The target is a DUF2203 domain-containing protein from Archaea.

Target sequence: MTRVYFSVQEANDLIKKIKPQVDKLFELNEQLHLLDNTKIEFDDDSTKSFLLEVELNKNFHEKNVELYTLLGDLIEQGCIVRDLDKMEINFYSKHDKKEILLCWKPSEEQILYWHYLGEDPEKKKSVKQLREEKIDALKKLV

Starting nanobody: QVQLVESGGGLVQAGGSLRLSCAASGSIFRYFITGWYRQAPGKQRELVAAIDPFGFIYYADSVKGRFTLSRDNAKNTVYLQMNSLKPEDTAVYYCNVNFGGEYWGQGTQVTVSS

Computed backbone of the complex, before any changes:
């Protein structure tokens, strides 16, 4: 498997294509949390209670299989799920000869943030800053 | 839910070696960025090494050539082999999933005496 580096534009194009898959991934994660946190009190009919418990366990495992299948499909497209609960997605890129991570949430229409590989994700920077730095560098050549 | 358990820390003389282990409660290391952070007293936590789902490994400059990160998918475990240890490597070492995200181990102390 080869690591793919995306420009900001290439990542913006990809998120349009993969958004339905990403939405489904996070929907599955929400459903799994609900199933994991649900307690069901059974009545005196132990047979019906047992069969319901079996069906709930089956559903939980089926959703987990679907979740990890989708994770694998997204990884093959160069999409890194950084945080399932915070709905954070990363893509590898480069800036100034260094590796960076482009940061995206499904609630956002485009890539808005980035940070250097190995840096604290909370210190992420705006992609506007990235574009401004390139323009300033080009001005020095002119 | 994800549970991470670190082990392998301890006291060692400068120039010595330690191997840290981080075991997960599920098959998460294949799908997420996983790695080791460290925090020395009075310092900010820093990324030491990380492995991504593609198998590429990042090392901080301060540990390149001395530390080796590896992953055993069958055991759901990542390892940090630390060789040629220096007093400045003294820190609590934390296993983390999702590249600095919410899933952290409790940490294991590494102390390198001169």
């Amino acid at each position: 498997m080869t690591r793919v580096y995306f420009s900001v534009q290439e990542a913006n194009d990809l998120i349009k294509k993969i958004k339905p898959q990403v939405d489904k991934l996070f929907e599955l994660n929400e459903q799994l949390h609900l199933l994991d946190n649900t307690k069901i009190e059974f009545d005196d009919d132990s047979t019906k209670s047992f069969l319901l418990e079996v069906e709930l366990n089956k559903n939980f495992h089926e959703k987990n299989v679907e979740l990890y299948t989708l994770l694998g499909d997204l990884i093959e497209q160069g999409c890194i799920v950084r945080d399932l609960d915070k709905m954070e997605i990363n893509f590898y890129s480069k800036h100034d000869k260094k590796e960076i991570l482009l940061c995206w949430k499904p609630s956002e229409e485009q890539i808005l943030y980035w940070h250097y590989l190995g840096e604290d994700p909370e210190k992420k920077k705006s992609v506007k800053q990235l574009r401004e730095e390139k323009i300033d560098a080009l001005k020095k050549l002119v | 839910q994800v549970q991470l358990v670190e082990s392998g820390g301890g006291l060692v003389q400068a120039g010595g070696s330690l191997r840290l282990s981080c075991a997960a409660s599920g098959s998460i290391f294949r799908y997420f960025i996983t790695g080791w952070y460290r925090q020395a007293p009075g310092k900010q936590r820093e990324l030491v090494a990380a492995i991504d789902p593609f198998g590429f490994i990042y090392y901080a400059d301060s540990v390149k050539g001395r530390f080796t990160l590896s992953r055993d998918n069958a055991k759901n475990t990542v390892y940090l082999q630390m060789n040629s240890l220096k007093p400045e490597d003294t820190a609590v070492y934390y296993c983390n999933v999702n590249f600095g995200g919410e899933y952290w181990g409790q940490g294991t102390q590494v102390t390198v005496s001169s």

All structures and outcomes here are computed predictions, not measurements.

## Mutant 1

Q: In the nanobody, CDR1's Phe32 rests on target Leu71, Val81 and Leu84, and CDR2's Tyr58 on target Leu117 and Gly118. Do Phe32 to Trp and Tyr58 to Gln undermine the starting design, our first reference?

A: Yes, predicted binding falls sharply. No reliable pose emerges to show why.

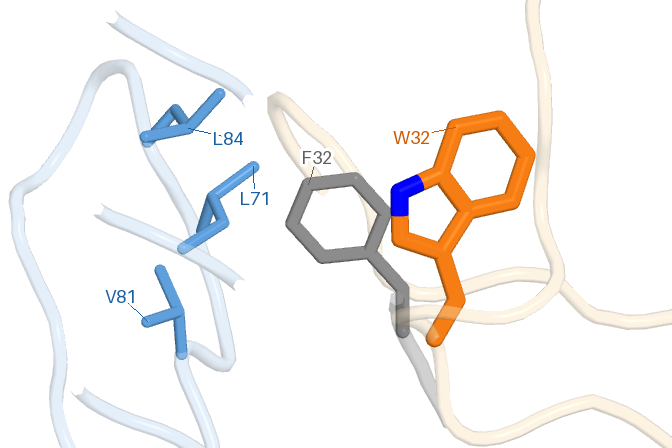
Phe32 to Trp, with the old side chain gray, the new one orange, and target Leu71, Val81 and Leu84 blue. These views use one predicted model apiece and draw its polar contacts as dashes; only those that persist from model to model count as bonds in the text.

## Mutant 2

Q: CDR2's Asp52 forms a salt bridge with target Arg3 and a hydrogen bond with target Tyr92, while CDR3's Tyr103 bonds to target Asp85. Do Asp52 to Gly and Tyr103 to Asp reduce binding?

A: Yes, the predicted loss is large and the pose uncertain. Glycine cannot pair with arginine, and the new aspartate may repel target Asp85.

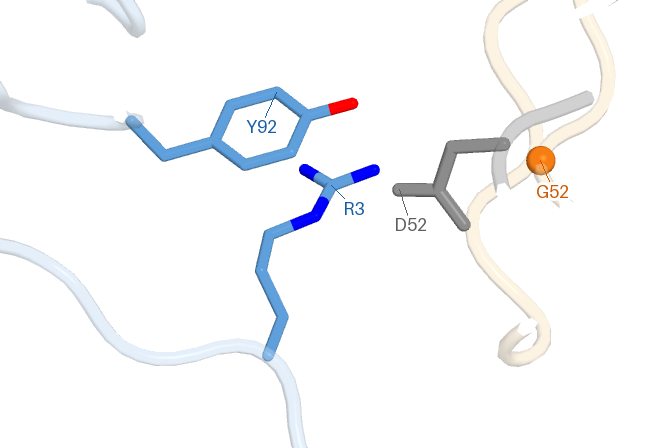
Asp52 to Gly, overlaid on the reference pose by target Arg3 and Tyr92.

## Mutant 3

Q: Binder Tyr58 touches target Leu117 and Gly118. CDR3's Phe99 touches target Leu101 and Leu117, its backbone bonding to target Arg82. Would Tyr58 to Asn and Phe99 to Trp disrupt binding?

A: No, they enhance predicted binding, and this becomes the reference. In a shifted pose, Asn58 hydrogen-bonds to target Arg3 and Glu99. Trp99 keeps the old contacts and, having a ring NH, adds a bond to target Tyr92. Either substitution could supply the gain.

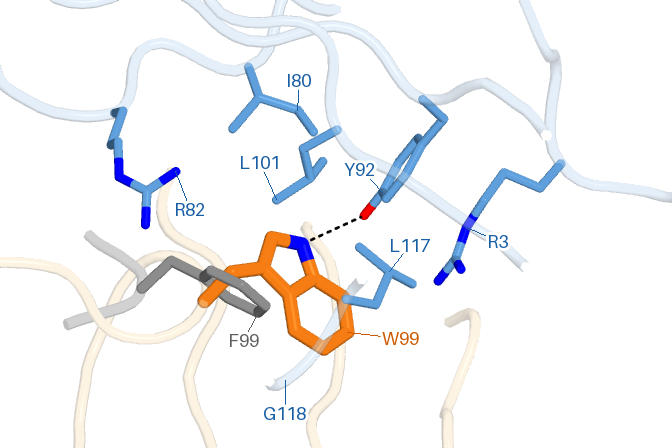
Phe99 to Trp among target Arg82, Tyr92, Leu101 and Leu117.

## Mutant 4

Q: Binder Asn58 bonds to target Arg3 and Glu99, while binder Tyr103 now only grazes target Asp85. Do Asn58 to Leu and Tyr103 to Phe make a stronger binder?

A: No, it is predicted to be weaker. The pose shifts, Leu58 meets target Leu117, and Phe103 finds no lasting partner. Hydrophobic contact probably fails to repay the lost hydrogen bonds.

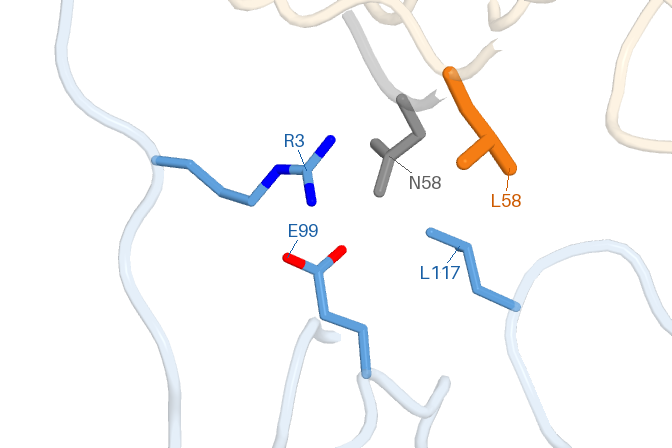
Asn58 to Leu near target Arg3, Glu99 and Leu117.

## Mutant 5

Q: CDR1's Ile28 lies against target Tyr68 and Leu71. In CDR3, Glu102 pairs with target Lys86 and Tyr103 grazes target Asp85. Which way does binding move with Ile28 to Phe, Glu102 to Gln and Tyr103 to Glu?

A: Steeply downward, in the prediction. Phe28 keeps only target Tyr68, and neither new CDR3 residue holds a contact. Losing the salt bridge may contribute.

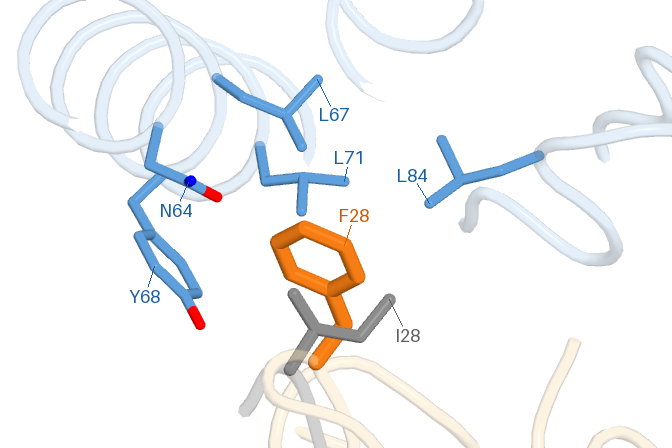
Ile28 to Phe by target Tyr68 and Leu71.

## Mutant 6

Q: CDR2's Phe56 covers target Met1, Thr2 and Arg3, binder Asn58 bonds to target Arg3 and Glu99, and binder Tyr103 is peripheral. Do Phe56 to Leu, Asn58 to Gln and Tyr103 to Pro undermine the reference?

A: Yes, modelled binding suffers badly. Leu56 retains only target Arg3, and Gln58 trades its bonds for contact with target Leu117. Glutamine may be too long, and proline may distort CDR3.

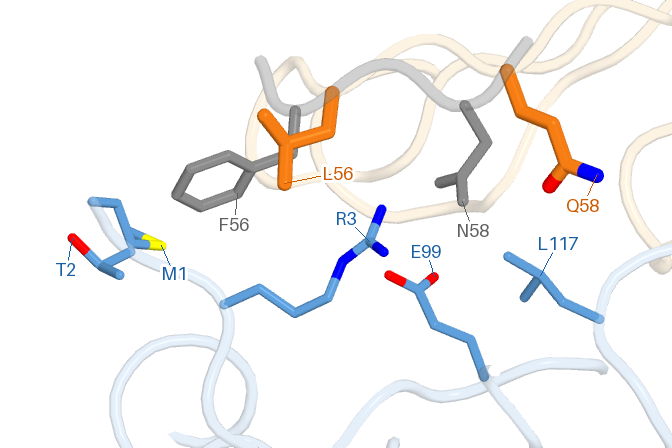
Phe56 to Leu and Asn58 to Gln near target Met1, Arg3, Glu99 and Leu117.

## Mutant 7

Q: In CDR3, Gly101 merely brushes target Arg82, as Tyr103 does target Asp85. Do Gly101 to Ser and Tyr103 to Phe reduce binding?

A: Yes, computed binding drops greatly. Neither gains a contact, and binder Ser27 and Ile28 let go of target Tyr68. The local contacts do not explain this; perhaps the loop needs glycine's flexibility.

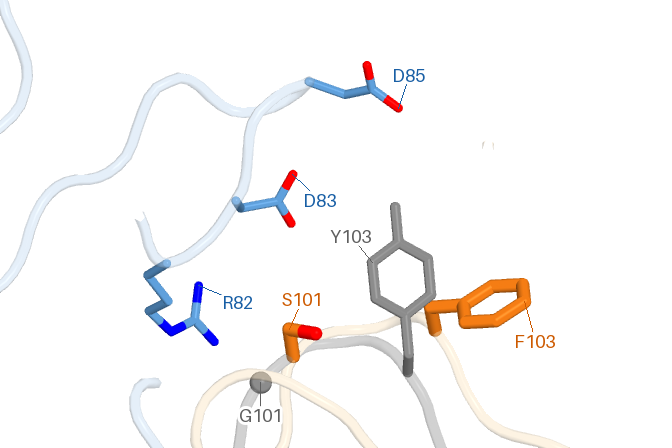
Gly101 to Ser and Tyr103 to Phe near target Arg82 and Asp85.

## Mutant 8

Q: CDR3's Asn98 and Trp99 both hydrogen-bond to target Arg82, and the tryptophan sits against target Tyr92, Leu101 and Leu117. Would Asn98 to Ile and Trp99 to Phe disrupt binding?

A: No, predicted binding improves, giving a new reference. Ile98 stays on target Arg82, but Phe99 relocates to target Tyr68, Leu71 and Ile75, while binder Arg30 and Tyr31 engage target Glu76. The gain likely reflects this rearrangement, which offers the ring another hydrophobic patch.

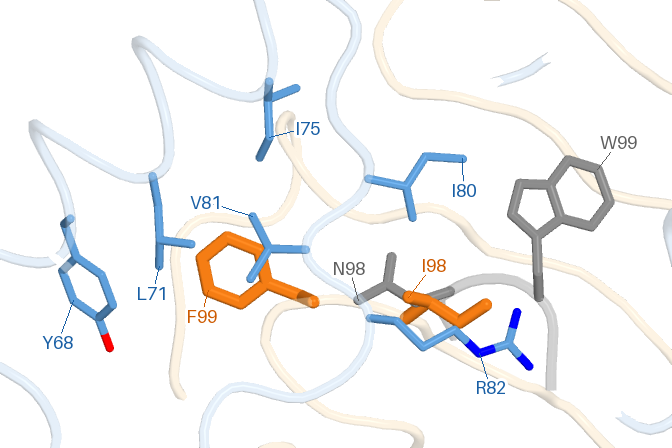
Trp99 to Phe and Asn98 to Ile by target Tyr68, Leu71, Ile75 and Arg82, with the old binder overlaid on the new pose.

## Mutant 9

Q: In CDR1, Arg30 pairs with target Glu76, Tyr31 contacts target Gly72, Ile75 and Glu76, and Ile33 touches target Ile80. Do Arg30 to Ile, Tyr31 to Leu and Ile33 to Phe make a stronger binder?

A: No, a far weaker one is predicted, without a dependable pose. Removing polar partners of target Glu76 is one plausible cause.

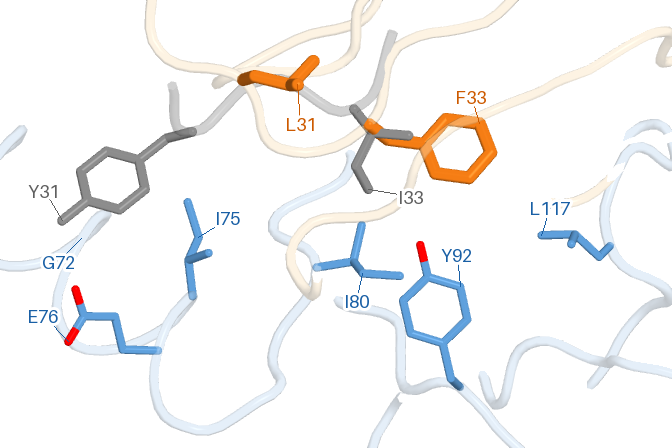
Tyr31 to Leu and Ile33 to Phe, overlaid on the reference pose by target Glu76 and Ile80.

## Mutant 10

Q: Binder Ile33 and Pro53 touch target Ile80 and Ile75 respectively, and CDR3's Gly100 makes backbone bonds with target Val81 and Leu84. Where does binding go with Ile33 to Phe, Pro53 to Leu and Gly100 to His?

A: Far downward, by prediction, and the binder cannot be placed reliably. All three side chains grow, so crowding seems likely.

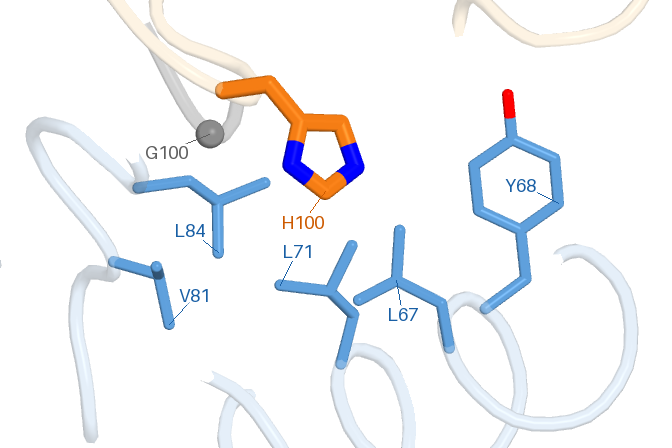
Gly100 to His, overlaid on the reference pose by target Val81 and Leu84.

## Mutant 11

Q: CDR2's Phe54 touches target Met1 and Glu76. In CDR3, Ile98 meets target Arg82, and Phe99 meets target Tyr68, Leu71 and Ile75. Do Phe54 to Leu, Ile98 to Asn and Phe99 to Trp undermine the reference?

A: No, they build on its predicted binding, and this mutant replaces it. Asn98 and Trp99 regain their earlier contacts, and Leu54 settles on target Ile75. Only Leu54 distinguishes this design from mutant 3, so it earns the gain over that design, perhaps by fitting more compactly.

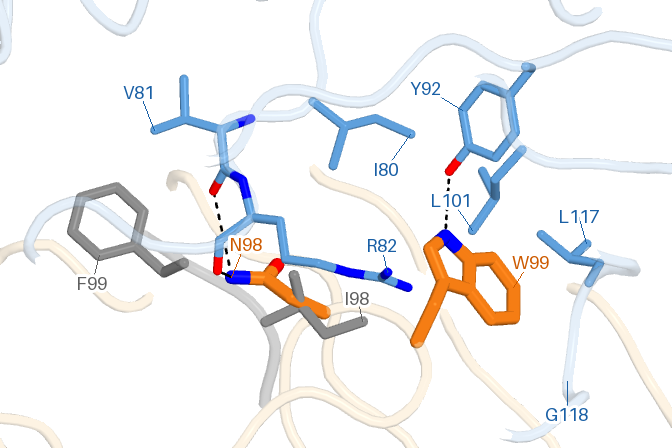
Phe99 to Trp and Ile98 to Asn by target Arg82 and Tyr92, with the old binder overlaid on the new pose.

## Mutant 12

Q: On the binder, Phe32 skims target Val81, Asp52 bonds to target Arg3 and Tyr92, and Phe56 covers target Met1 through Arg3. Do Phe32 to Met, Asp52 to Ala and Phe56 to Ser reduce binding?

A: Yes, the predicted drop is severe, leaving no trustworthy pose. Stripping both charge and packing from around target Arg3 probably hurts.

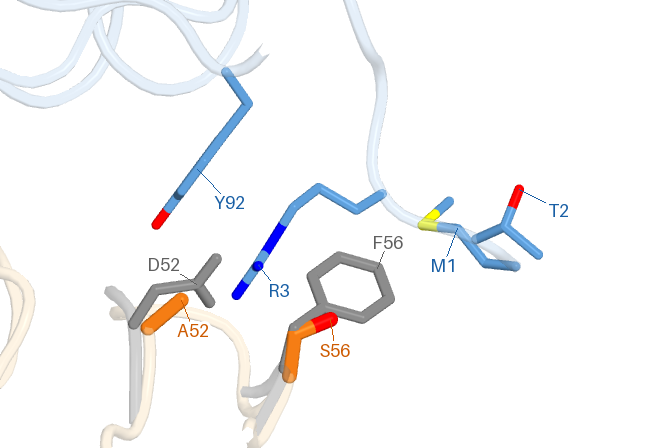
Phe56 to Ser and Asp52 to Ala, overlaid on the reference pose by target Met1, Arg3 and Tyr92.

## Mutant 13

Q: Binder Asp52 and Trp99 both bond to target Tyr92, with the acid also on target Arg3 and the ring on target Leu101 and Leu117. Would Asp52 to Glu and Trp99 to Leu disrupt binding?

A: Yes, modelled binding is heavily disrupted. Glu52 preserves the acid's bonds, but Leu99 loses target Tyr92 and Leu101, and binder Asn58 loses target Glu99. Either the smaller leucine or the longer acid could be responsible.

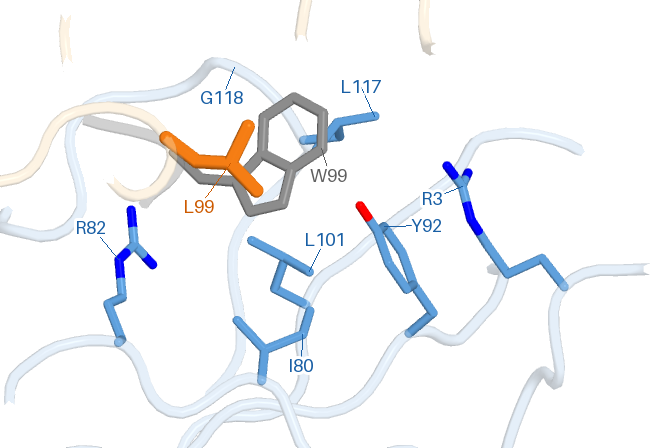
Trp99 to Leu among target Tyr92, Leu101 and Leu117.

## Mutant 14

Q: In CDR1, Tyr31 lies across target Tyr68, Leu71 and Ile75, and Ile33 against target Ile80. Do Tyr31 to Arg and Ile33 to Arg make a stronger binder?

A: No, it is expected to be much weaker, and its pose is unresolved. Burying charges against this hydrophobic surface is probably costly.

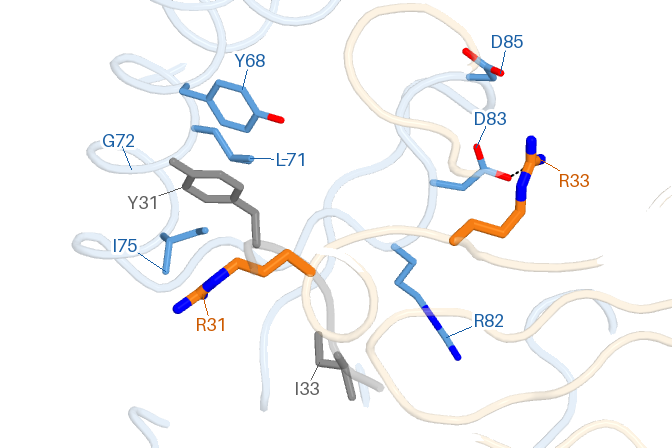
Tyr31 to Arg and Ile33 to Arg near target Tyr68, Leu71, Ile75 and Arg82.

## Mutant 15

Q: In CDR3, Gly100 now just brushes target Pro121, and Tyr103 has no stable partner. Which way does binding move with Gly100 to Pro and Tyr103 to Ile?

A: Sharply downward, as computed. Neither new residue engages, the pose shifts, and binder Asn98 loses a backbone bond to target Arg82. Rigid proline may reshape the loop.

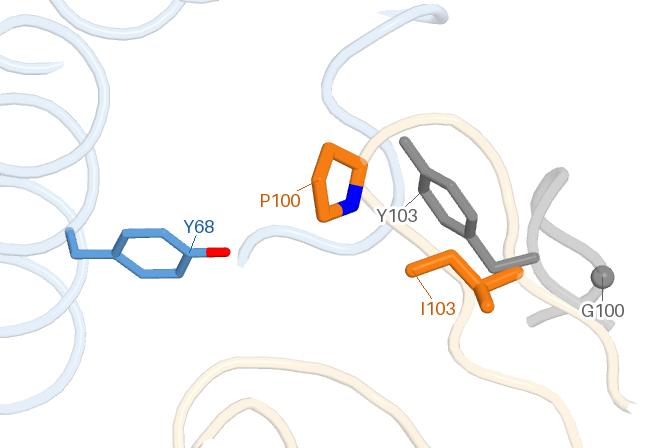
Gly100 to Pro and Tyr103 to Ile with target Tyr68, the old binder overlaid on the new pose.

## Mutant 16

Q: On the binder, Ile28 touches target Tyr68, Phe56 covers target Met1 through Arg3, and Trp99 contacts target Arg82, Tyr92, Leu101 and Leu117. Do Ile28 to Leu, Phe56 to Gln and Trp99 to His undermine the reference?

A: Yes, predicted binding weakens. Leu28 adds target Leu67, and Gln56 bonds to target Met1 and Arg3. His99, however, only grazes target Arg82, a loss that probably outweighs those gains.

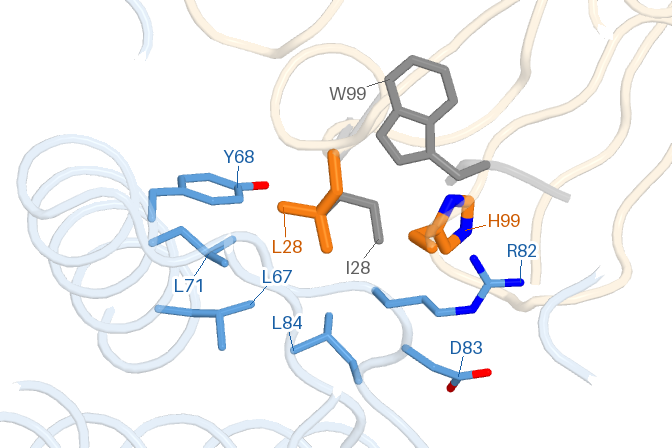
Trp99 to His and Ile28 to Leu by target Leu67, Tyr68 and Arg82, with the old binder overlaid on the new pose.

## Mutant 17

Q: In CDR3, Gly100 skims target Pro121, and Glu102 pairs with target Lys86 while lying near target Asp83. Do Gly100 to Pro and Glu102 to Lys reduce binding?

A: Yes, predicted binding plunges, in a different pose. Lys102 sits near target Lys86, suggesting repulsion, though Pro100, again without a partner, may be harmful itself.

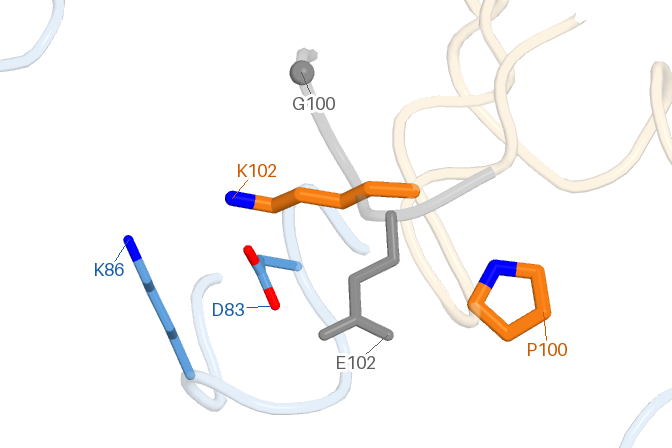
Glu102 to Lys and Gly100 to Pro by target Asp83 and Lys86, with the old binder overlaid on the new pose.

## Mutant 18

Q: Binder Phe56 covers target Met1 through Arg3, and binder Trp99 nestles against target Tyr92, Leu101 and Leu117. Would Phe56 to His and Trp99 to Asn disrupt binding?

A: No, predicted binding looks about the same, and the reference stays. His56 keeps target Arg3 and bonds to the backbone of target Met1. Asn99 leans on target Arg82 and bonds to target Asn90. These polar contacts may offset the lost packing and the bonds that binder Asn98 gives up.

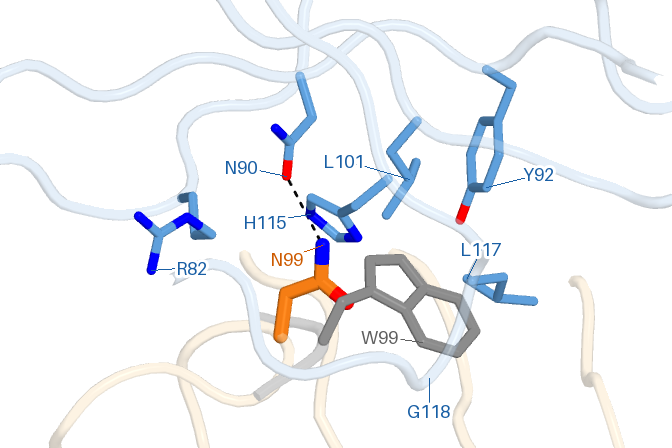
Trp99 to Asn among target Arg82, Asn90 and Tyr92.

## What the target wants

Mutant 11 is the best overall, carrying Phe54 to Leu, Tyr58 to Asn and Phe99 to Trp, and is predicted to bind far better than the start.

Final nanobody: QVQLVESGGGLVQAGGSLRLSCAASGSIFRYFITGWYRQAPGKQRELVAAIDPLGFINYADSVKGRFTLSRDNAKNTVYLQMNSLKPEDTAVYYCNVNWGGEYWGQGTQVTVSS

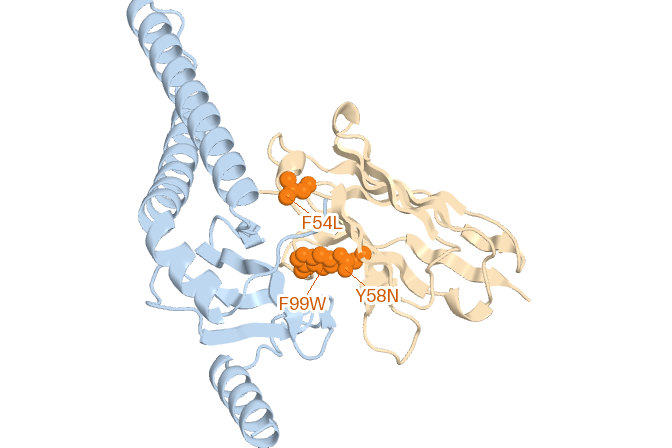
The final complex, with the target pale blue, the binder pale orange and the substituted side chains as orange spheres.

In CDR1, the predictions favor hydrophobic or aromatic side chains at 28, 31 and 33, facing target Tyr68, Leu71, Ile75 and Ile80. In CDR2, they favor a short acid at 52, a ring at 56 and asparagine at 58, all around target Arg3, plus leucine at 54 against target Ile75.

In CDR3, they favor Asn98 bonding to target Arg82, Trp99 reaching target Tyr92, and an acid at 102 for target Lys86. Position 99 allows alternatives: phenylalanine and asparagine each fare well in combinations that give them other partners.

The predictions argue against charges on the hydrophobic patch, bulk at binder position 33, removal of the binder's acids at 52 and 102, and replacement of its Gly100 or Gly101. Because the substitutions come in groups, most of these preferences remain inferences.